# A minibinder against a class I SAM-dependent methyltransferase

A proline in a largely nonpolar loop lay at the heart of this site on a class I SAM-dependent methyltransferase from Pseudomonadota. The starting design, an 82-residue minibinder, met that loop and its neighbors with both loops and helices.

Target sequence: MSLSQSVHDASVMSPTDAISEFMNPGCQRLLDIGCGAGHLSDDLVSGRRTVVALDPFVVPGAPALRIQGDAAPLPVVDDIFDSVLFHWSLHHVPQDQMSLALSEAVRVLTQNGVLYVVEPEPIGSWHEVCQSFHDETAVQNSAAVEVDFLVERSAGRRRRAYYFYEDHFDHFDEWVTELMEMPHNNYCEKAVRSELVKDQFERCRETDKYVLRQRVRMDEIRWD

Starting binder sequence: SIEEYIKKVEELLERLEKGEKVTARELNDILVELQREGYISEDLFVDKKDSSLYNPSYDDEPVSKEQIEAMLEMLRKKKEKE

A model of the two together, with the target as the first chain:
Amino acid sequence: MSLSQSVHDASVMSPTDAISEFMNPGCQRLLDIGCGAGHLSDDLVSGRRTVVALDPFVVPGAPALRIQGDAAPLPVVDDIFDSVLFHWSLHHVPQDQMSLALSEAVRVLTQNGVLYVVEPEPIGSWHEVCQSFHDETAVQNSAAVEVDFLVERSAGRRRRAYYFYEDHFDHFDEWVTELMEMPHNNYCEKAVRSELVKDQFERCRETDKYVLRQRVRMDEIRWD
Amino acid sequence: SIEEYIKKVEELLERLEKGEKVTARELNDILVELQREGYISEDLFVDKKDSSLYNPSYDDEPVSKEQIEAMLEMLRKKKEKE
Repeated sequence: MSLSQSVHDASVMSPTDAISEFMNPGCQRLLDIGCGAGHLSDDLVSGRRTVVALDPFVVPGAPALRIQGDAAPLPVVDDIFDSVLFHWSLHHVPQDQMSLALSEAVRVLTQNGVLYVVEPEPIGSWHEVCQSFHDETAVQNSAAVEVDFLVERSAGRRRRAYYFYEDHFDHFDEWVTELMEMPHNNYCEKAVRSELVKDQFERCRETDKYVLRQRVRMDEIRWD
Repeated sequence: SIEEYIKKVEELLERLEKGEKVTARELNDILVELQREGYISEDLFVDKKDSSLYNPSYDDEPVSKEQIEAMLEMLRKKKEKE
């Protein structure tokens, strides 16, 4: 399966496989902004690639180098990373800070550096099932608009691709357990277990499993 | 003790809530002490003197409430484990 510039041709992929296929294979120094627990950052480390993983709630881990901090201002010098990544993270930046966070990402890039912004879209059964207790439509749309503004104001060149993130669950309780264990989220278990949410989850049944799907947009921005 | 560091961080949060500036230097000094005393892992990148990545002008930048709260949450979790 491979990435597609068209939503109609997009494949189901793991987040790691999708970004690995999308990124410049020659990336040697990567900053992952909003890394969460750092699992993706750790997966992206290789023999020739170092990864710096930044999050306000960073926890210890390896092999990526963890830094505690916000997306704006970044605690790093100008002109040092050949790639900067927002992976599912830009929409969590406060709206009045998103433009600054993107400008900071550009500041720390080398002259031939590449910015990657990977964002879920408010489309799909993941979104629909969670909407009543966790609706991220407004922040996801704001992130998309801010990337458009960056491309326009900086005369950047954008390449875009899509994939589907898909999870399978045996039953509702498994899904609730995994949802409640997600870092940086304060979901109310009563709301998650509401009749509405359970009914929405039941509608995701396919044969012998429940399938929750999220469309994901990936933007590569260059200035060469 | 962890309790002493929780109190220090709570004082930083109180200053911020009163409208006082809390700098990255002040927060980072606490992180360095925590690491030196073994309360946080050496895997965390807090000793910025050994890194060409760090921008030293960041020391004077104000920190967000979110950053202070992240440190406080980490310390409270460590206290619960002890």

All structures were computed, and every statement about binding is a prediction from a modeled interface, not a measurement. Each mutant was made from the working design, the best binder up to that point, and compared with it.

## The loop around target Pro75

The first mutant changed binder tyrosine 58 to glutamate. The tyrosine, in helix 3, had rested on target Pro73, Leu74 and Pro75. Predicted binding was much weaker, and the mutation was dropped. The mutant could not be placed reliably on the target, probably because a charged side chain was a poor substitute for a ring on this nonpolar surface.

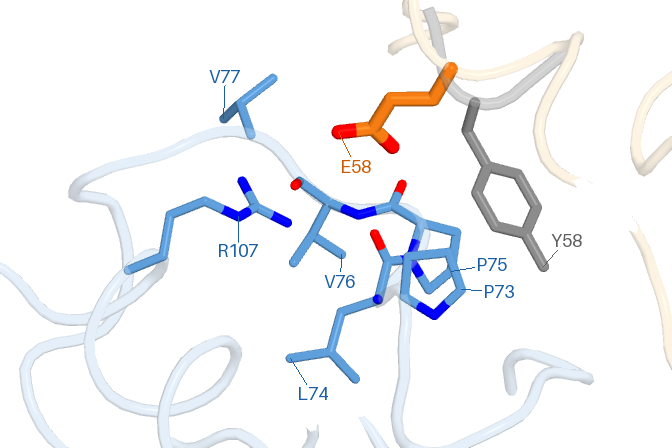
Tyrosine 58 to glutamate, overlaid on the earlier pose near target Pro73, Leu74 and Pro75, with the old side chain gray, the new one orange and target residues blue. In every panel, a dashed line is a polar contact in that particular model; the text follows the consensus of the predictions, so the two can differ.

Next came asparagine 55 to methionine, at a loop residue that shared a backbone hydrogen bond with target Pro75 and lay against Val76 and Val77. Predicted binding was sharply reduced, so the asparagine stayed. No dependable complex emerged. Methionine has the same backbone groups, which suggested that its longer, nonpolar side chain fitted badly or altered the loop's shape.

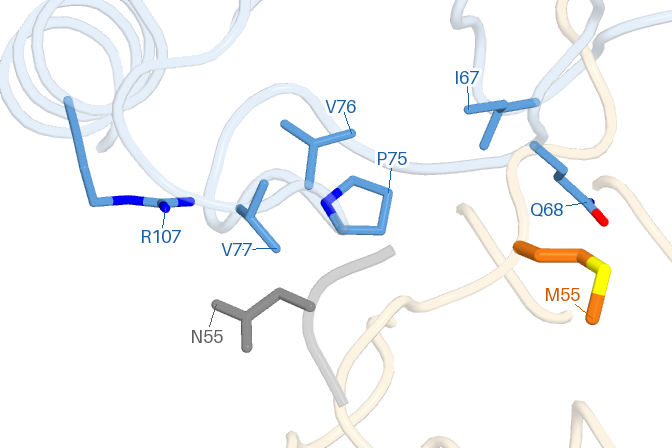
Asparagine 55 to methionine, overlaid on the earlier pose near target Pro75, Val76 and Val77.

## The stretch from target Pro60 to Arg66

Glutamate 42 to glutamine removed a charge from a binder loop residue with no consistent target contact. Predicted binding was improved, and this mutant became the working design. The glutamine made no consistent contact either, but its neighbors shifted. Binder Leu44 met target Ala62 and took over the backbone hydrogen bond to Arg66 from binder Phe45, which now touched target Val58. The benefit may therefore have come indirectly, through the loop's placement.

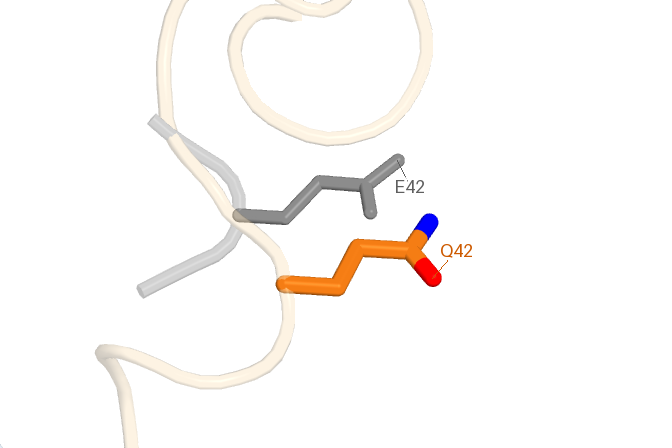
Glutamate 42 to glutamine, with no target residue near enough to be drawn.

Leucine 44 to asparagine then altered the residue holding those contacts with target Ala62 and Arg66. Predicted binding was much stronger, and the mutation was carried forward. Asparagine kept both contacts and added a hydrogen bond to the backbone of target Gly61, while binder Gln67 reached target Pro56. An amide can pair with exposed backbone as leucine's side chain cannot, which likely explained the gain.

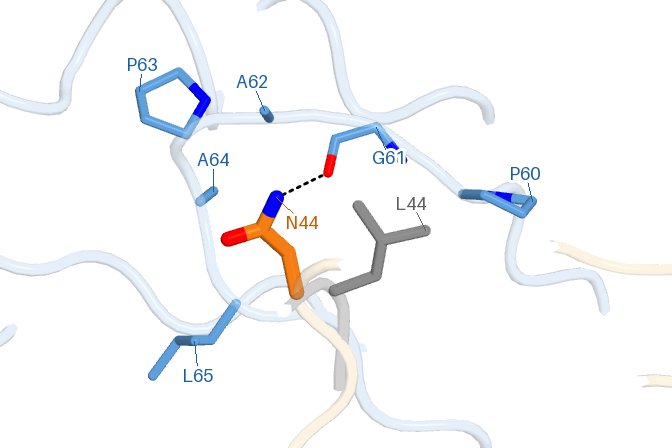
Leucine 44 to asparagine beside target Pro60, Gly61 and Ala62.

## Around target Gln68 and Asp70

One mutant combined two mutations in helix 4, glutamine 67 to serine and glutamate 73 to threonine. The glutamine had touched target Pro56, Gly69 and Asp70, hydrogen bonding to the Asp70 backbone, and the glutamate had bonded to the backbone of target His184. Predicted binding was stronger, so both entered the working design. Ser67 formed hydrogen bonds with target Gln68 and Asp70, Thr73 had no lasting partner, and binder Tyr54 picked up target Ile67. A small hydroxyl plausibly suited this polar spot, but neither mutation was tried alone, so the credit could not be assigned.

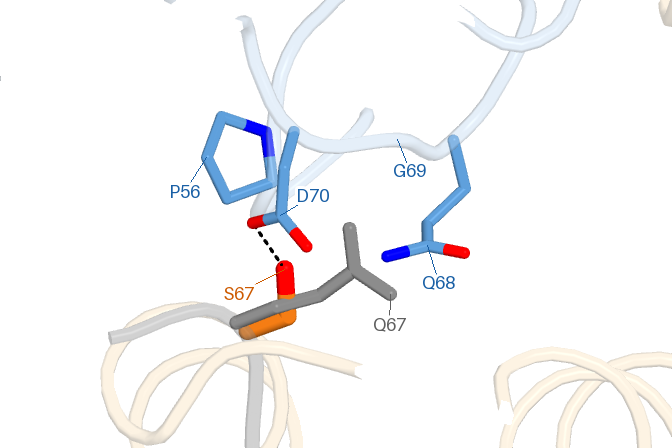
Glutamine 67 to serine among target Pro56, Gln68, Gly69 and Asp70.

In helix 2, leucine 27 to threonine replaced a residue that only grazed target Gln68. The mutant had weaker predicted binding and was set aside. Threonine grazed the same residue, and binder Leu31 and Tyr58 gained contact with target Gln68 and Gly69, respectively, but Ser67 lost its hydrogen bond to Gln68. The leucine may have helped hold the surrounding binder in position.

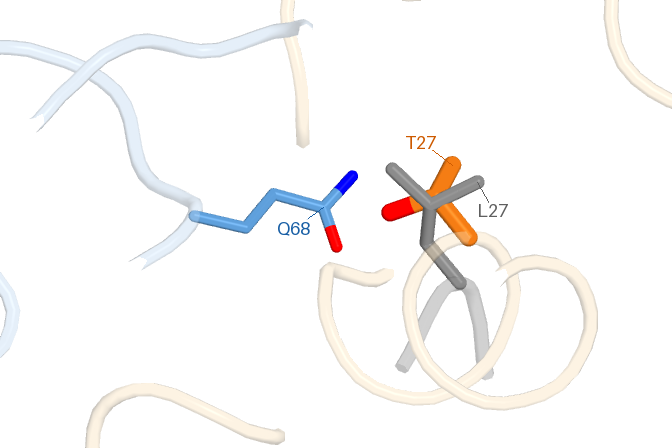
Leucine 27 to threonine near target Gln68.

## The patch at target Ile80 and Phe81

Leucine 53 to alanine shortened a loop side chain that nestled against target Val76, Ile80 and Phe81, its backbone hydrogen bonded to Val77. Predicted binding was greatly reduced, and the leucine was retained. Alanine kept the backbone bond and the Phe81 contact but no longer reached Val76 or Ile80. Binder Phe45 also let go of target Pro60 and Arg66, and Tyr54 of target Ile67. New contacts from binder Ser52 to target Arg29 and from Glu66 to target Pro94 did not compensate. Leucine's bulk seemed to anchor the loop on this hydrophobic patch.

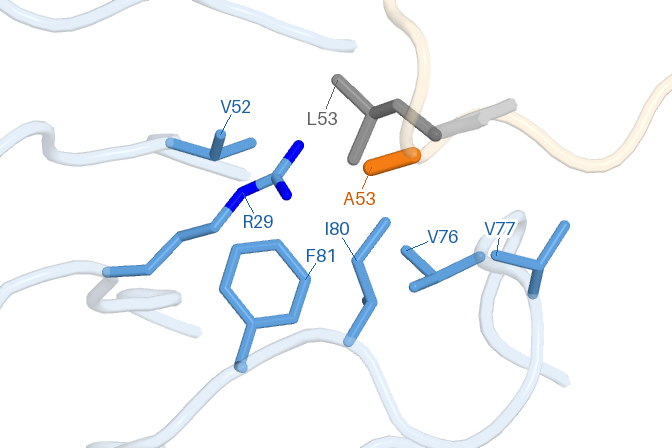
Leucine 53 to alanine beside target Val76, Val77, Ile80 and Phe81.

Another mutant paired leucine 27 to threonine with serine 52 to tryptophan. The leucine had brushed target Gln68, and the loop serine had brushed Val77 and Ile80. Predicted binding was far weaker, and neither mutation was kept. The complex was too uncertain to yield contacts. Since Thr27 alone had cost less, the bulky tryptophan probably added to the harm, although it was never tried separately.

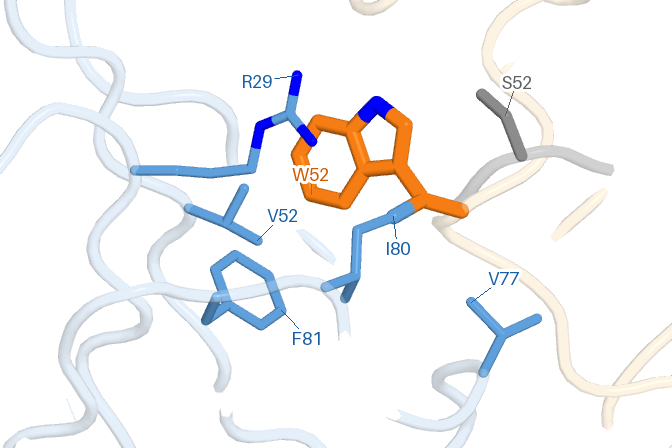
Serine 52 to tryptophan near target Arg29, Val77, Ile80 and Phe81.

## Along target Pro73 to Val77

Glutamate 61 to glutamine neutralized a binder loop residue lying on target Pro73. Predicted binding was essentially unchanged, and the working design stood. Glutamine lay on the same proline, so the charge appeared to matter little.

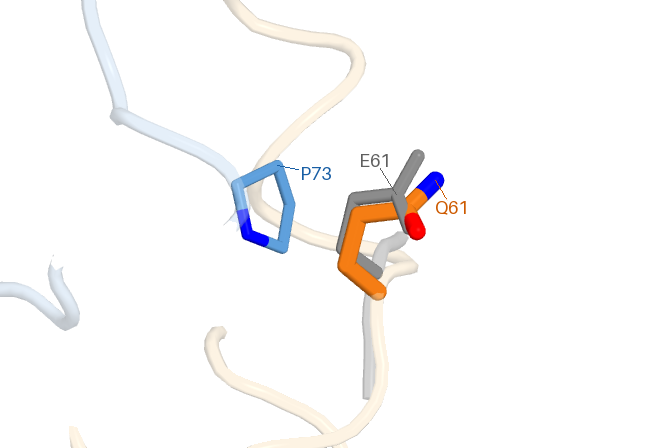
Glutamate 61 to glutamine next to target Pro73.

Asparagine 55 to phenylalanine put a ring at the position that bonded to the target Pro75 backbone and touched Val76 and Val77. Predicted binding was much reduced, and the mutant was discarded. No credible arrangement of the complex was found. Despite the neighboring valines, a large hydrophobic side chain apparently did not fit.

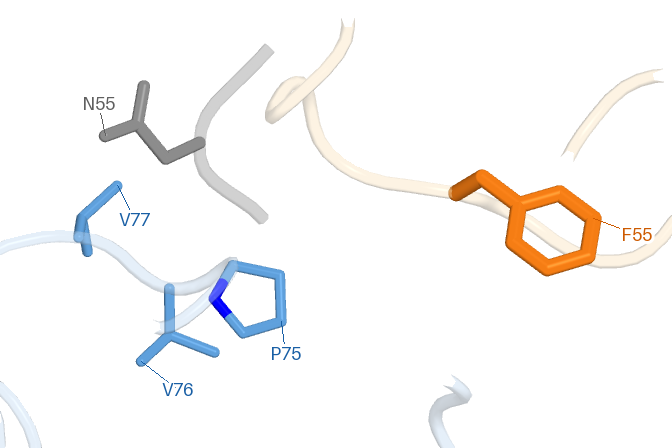
Asparagine 55 to phenylalanine, overlaid on the earlier pose near target Pro75, Val76 and Val77.

Asparagine 55 to tyrosine offered the same target residues a ring bearing a hydroxyl. Here too predicted binding was far weaker, and the asparagine remained. The binder's position was again uncertain, suggesting that a polar tip could not make up for excess size.

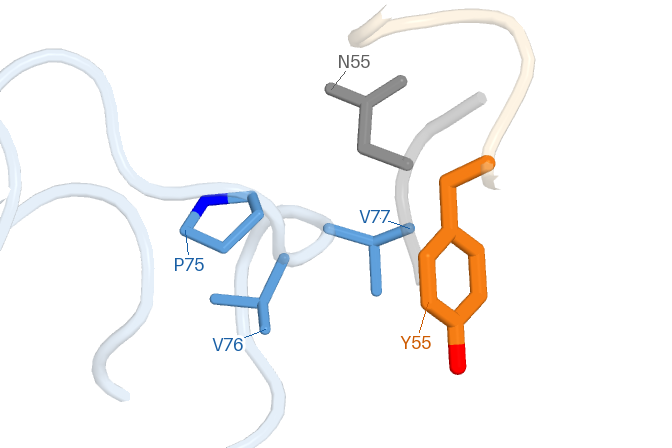
Asparagine 55 to tyrosine, overlaid on the earlier pose near target Pro75, Val76 and Val77.

Leucine 27 to threonine was then combined with glutamate 61 to glutamine, changing the residues that skimmed target Gln68 and rested on Pro73. Predicted binding was reduced, so the pair was not adopted. Both new residues kept those contacts, but Ser67 again lost its bond to target Gln68 as Leu31 moved against it. The single mutants pointed to Thr27 as the cause.

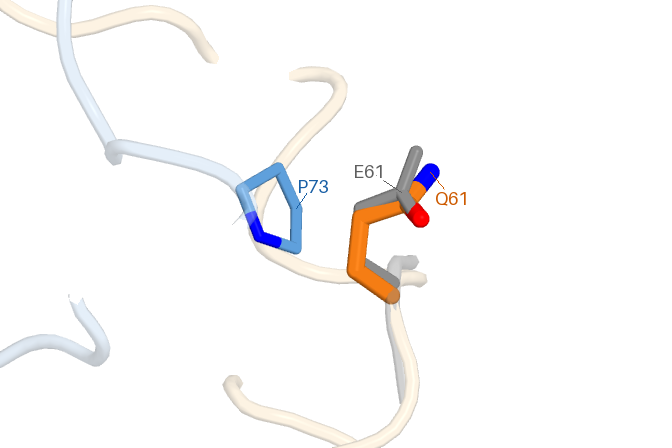
Glutamate 61 to glutamine in the double mutant, next to target Pro73.

Asparagine 55 to aspartate introduced a charge beside target Pro75, Val76 and Val77. This left predicted binding about the same, and the working design kept asparagine. Aspartate preserved the backbone bond and both valine contacts. Taken together, the mutants at this position suggested a need for a short, polar side chain, charged or not.

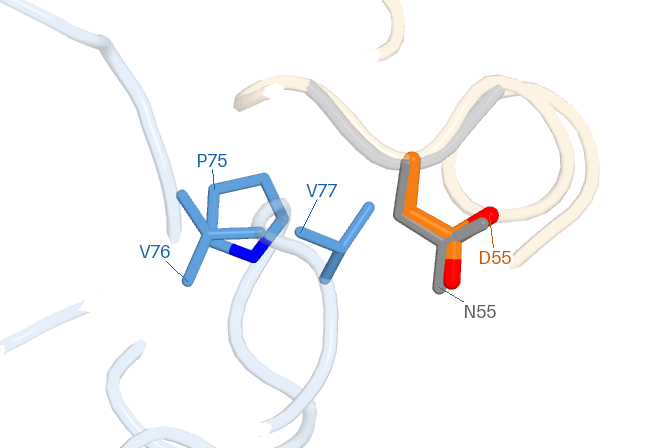
Asparagine 55 to aspartate beside target Pro75, Val76 and Val77.

## The loops at target Gly61 and Pro73

Asparagine 44 to leucine restored the starting residue where asparagine had hydrogen bonded to the backbones of target Gly61 and Arg66 and touched Ala62. Predicted binding was much weaker, and the reversal was rejected. Leucine made only glancing contact with Arg66. Binder Ile40 and Ser41 came away from target Pro60, and Tyr54 from target Ile67, supporting the idea that the amide pinned this loop in place.

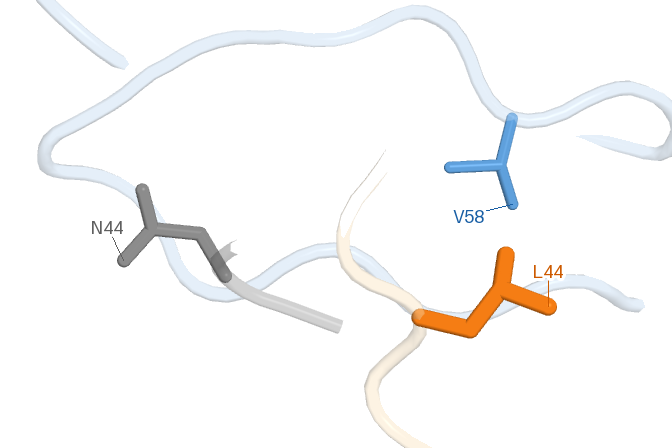
Asparagine 44 to leucine near target Val58, with the old binder overlaid on the new pose.

Tyrosine 58 to arginine replaced the ring that covered target Pro73, Leu74 and Pro75 and, in the working design, also hydrogen bonded to the Asp70 backbone. Predicted binding was strongly reduced, so the tyrosine stayed. Arginine reached both prolines but lost Leu74 and the hydrogen bond, and Ser67 lost its bond to target Gln68. With either charge faring poorly here, the flat ring seemed important.

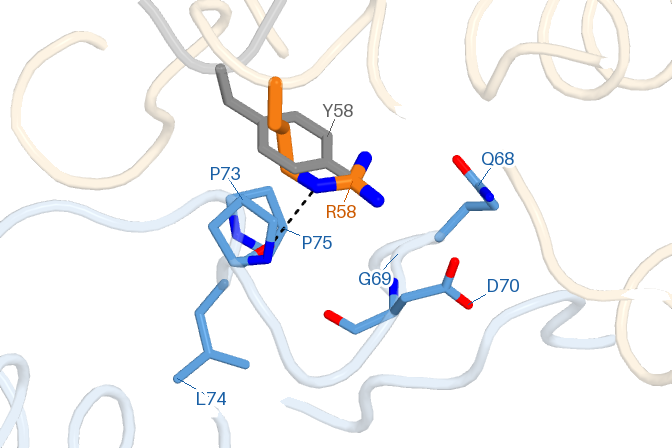
Tyrosine 58 to arginine near target Asp70, Pro73, Leu74 and Pro75.

Glutamate 61 to alanine trimmed the side chain resting on target Pro73. Predicted binding was practically unchanged, and the working design was left as it was. Alanine scarcely reached the proline, implying that this contact contributed little.

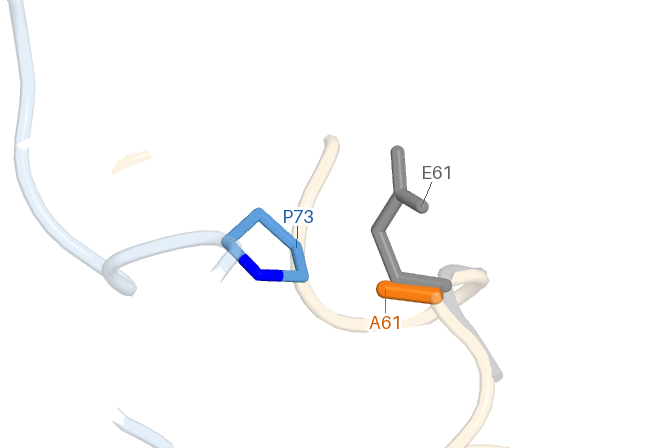
Glutamate 61 to alanine next to target Pro73.

## The whole interface

The best design carried glutamate 42 to glutamine, leucine 44 to asparagine, glutamine 67 to serine and glutamate 73 to threonine. Its predicted binding was much stronger than that of the starting design, and its interface was modeled with confidence.

Final binder sequence: SIEEYIKKVEELLERLEKGEKVTARELNDILVELQREGYISQDNFVDKKDSSLYNPSYDDEPVSKESIEAMLTMLRKKKEKE

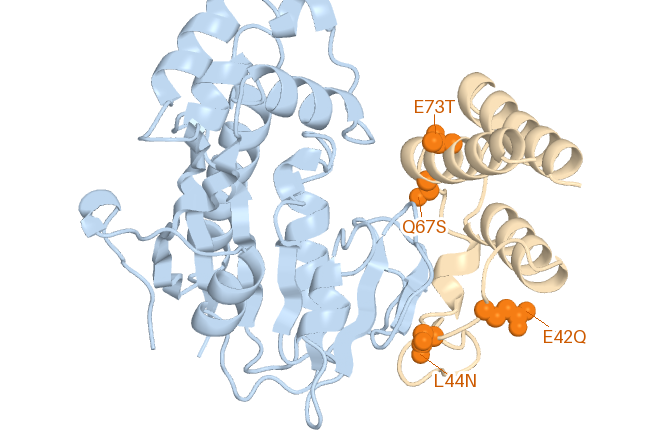
The final complex, with the target pale blue, the binder pale orange and side chains that differ from the start as orange spheres.

The predictions favored nonpolar cover on the target's hydrophobic loop: binder Tyr58 over Pro73 to Pro75, and Leu53 against Val76, Ile80 and Phe81. Between them, binder position 55 did best with a short asparagine or aspartate. Along the target's Gly61 to Arg66 stretch, the models preferred asparagine at binder position 44, bonding to the backbone, with glutamine nearby at 42. Binder Ser67 supplied hydrogen bonds to target Gln68 and Asp70, though its benefit was seen only together with Thr73. Binder position 61 tolerated both replacements tried.

The predictions argued against a charge at binder position 58, bulk at 55 and probably 52, alanine at 53, leucine at 44 and threonine at 27.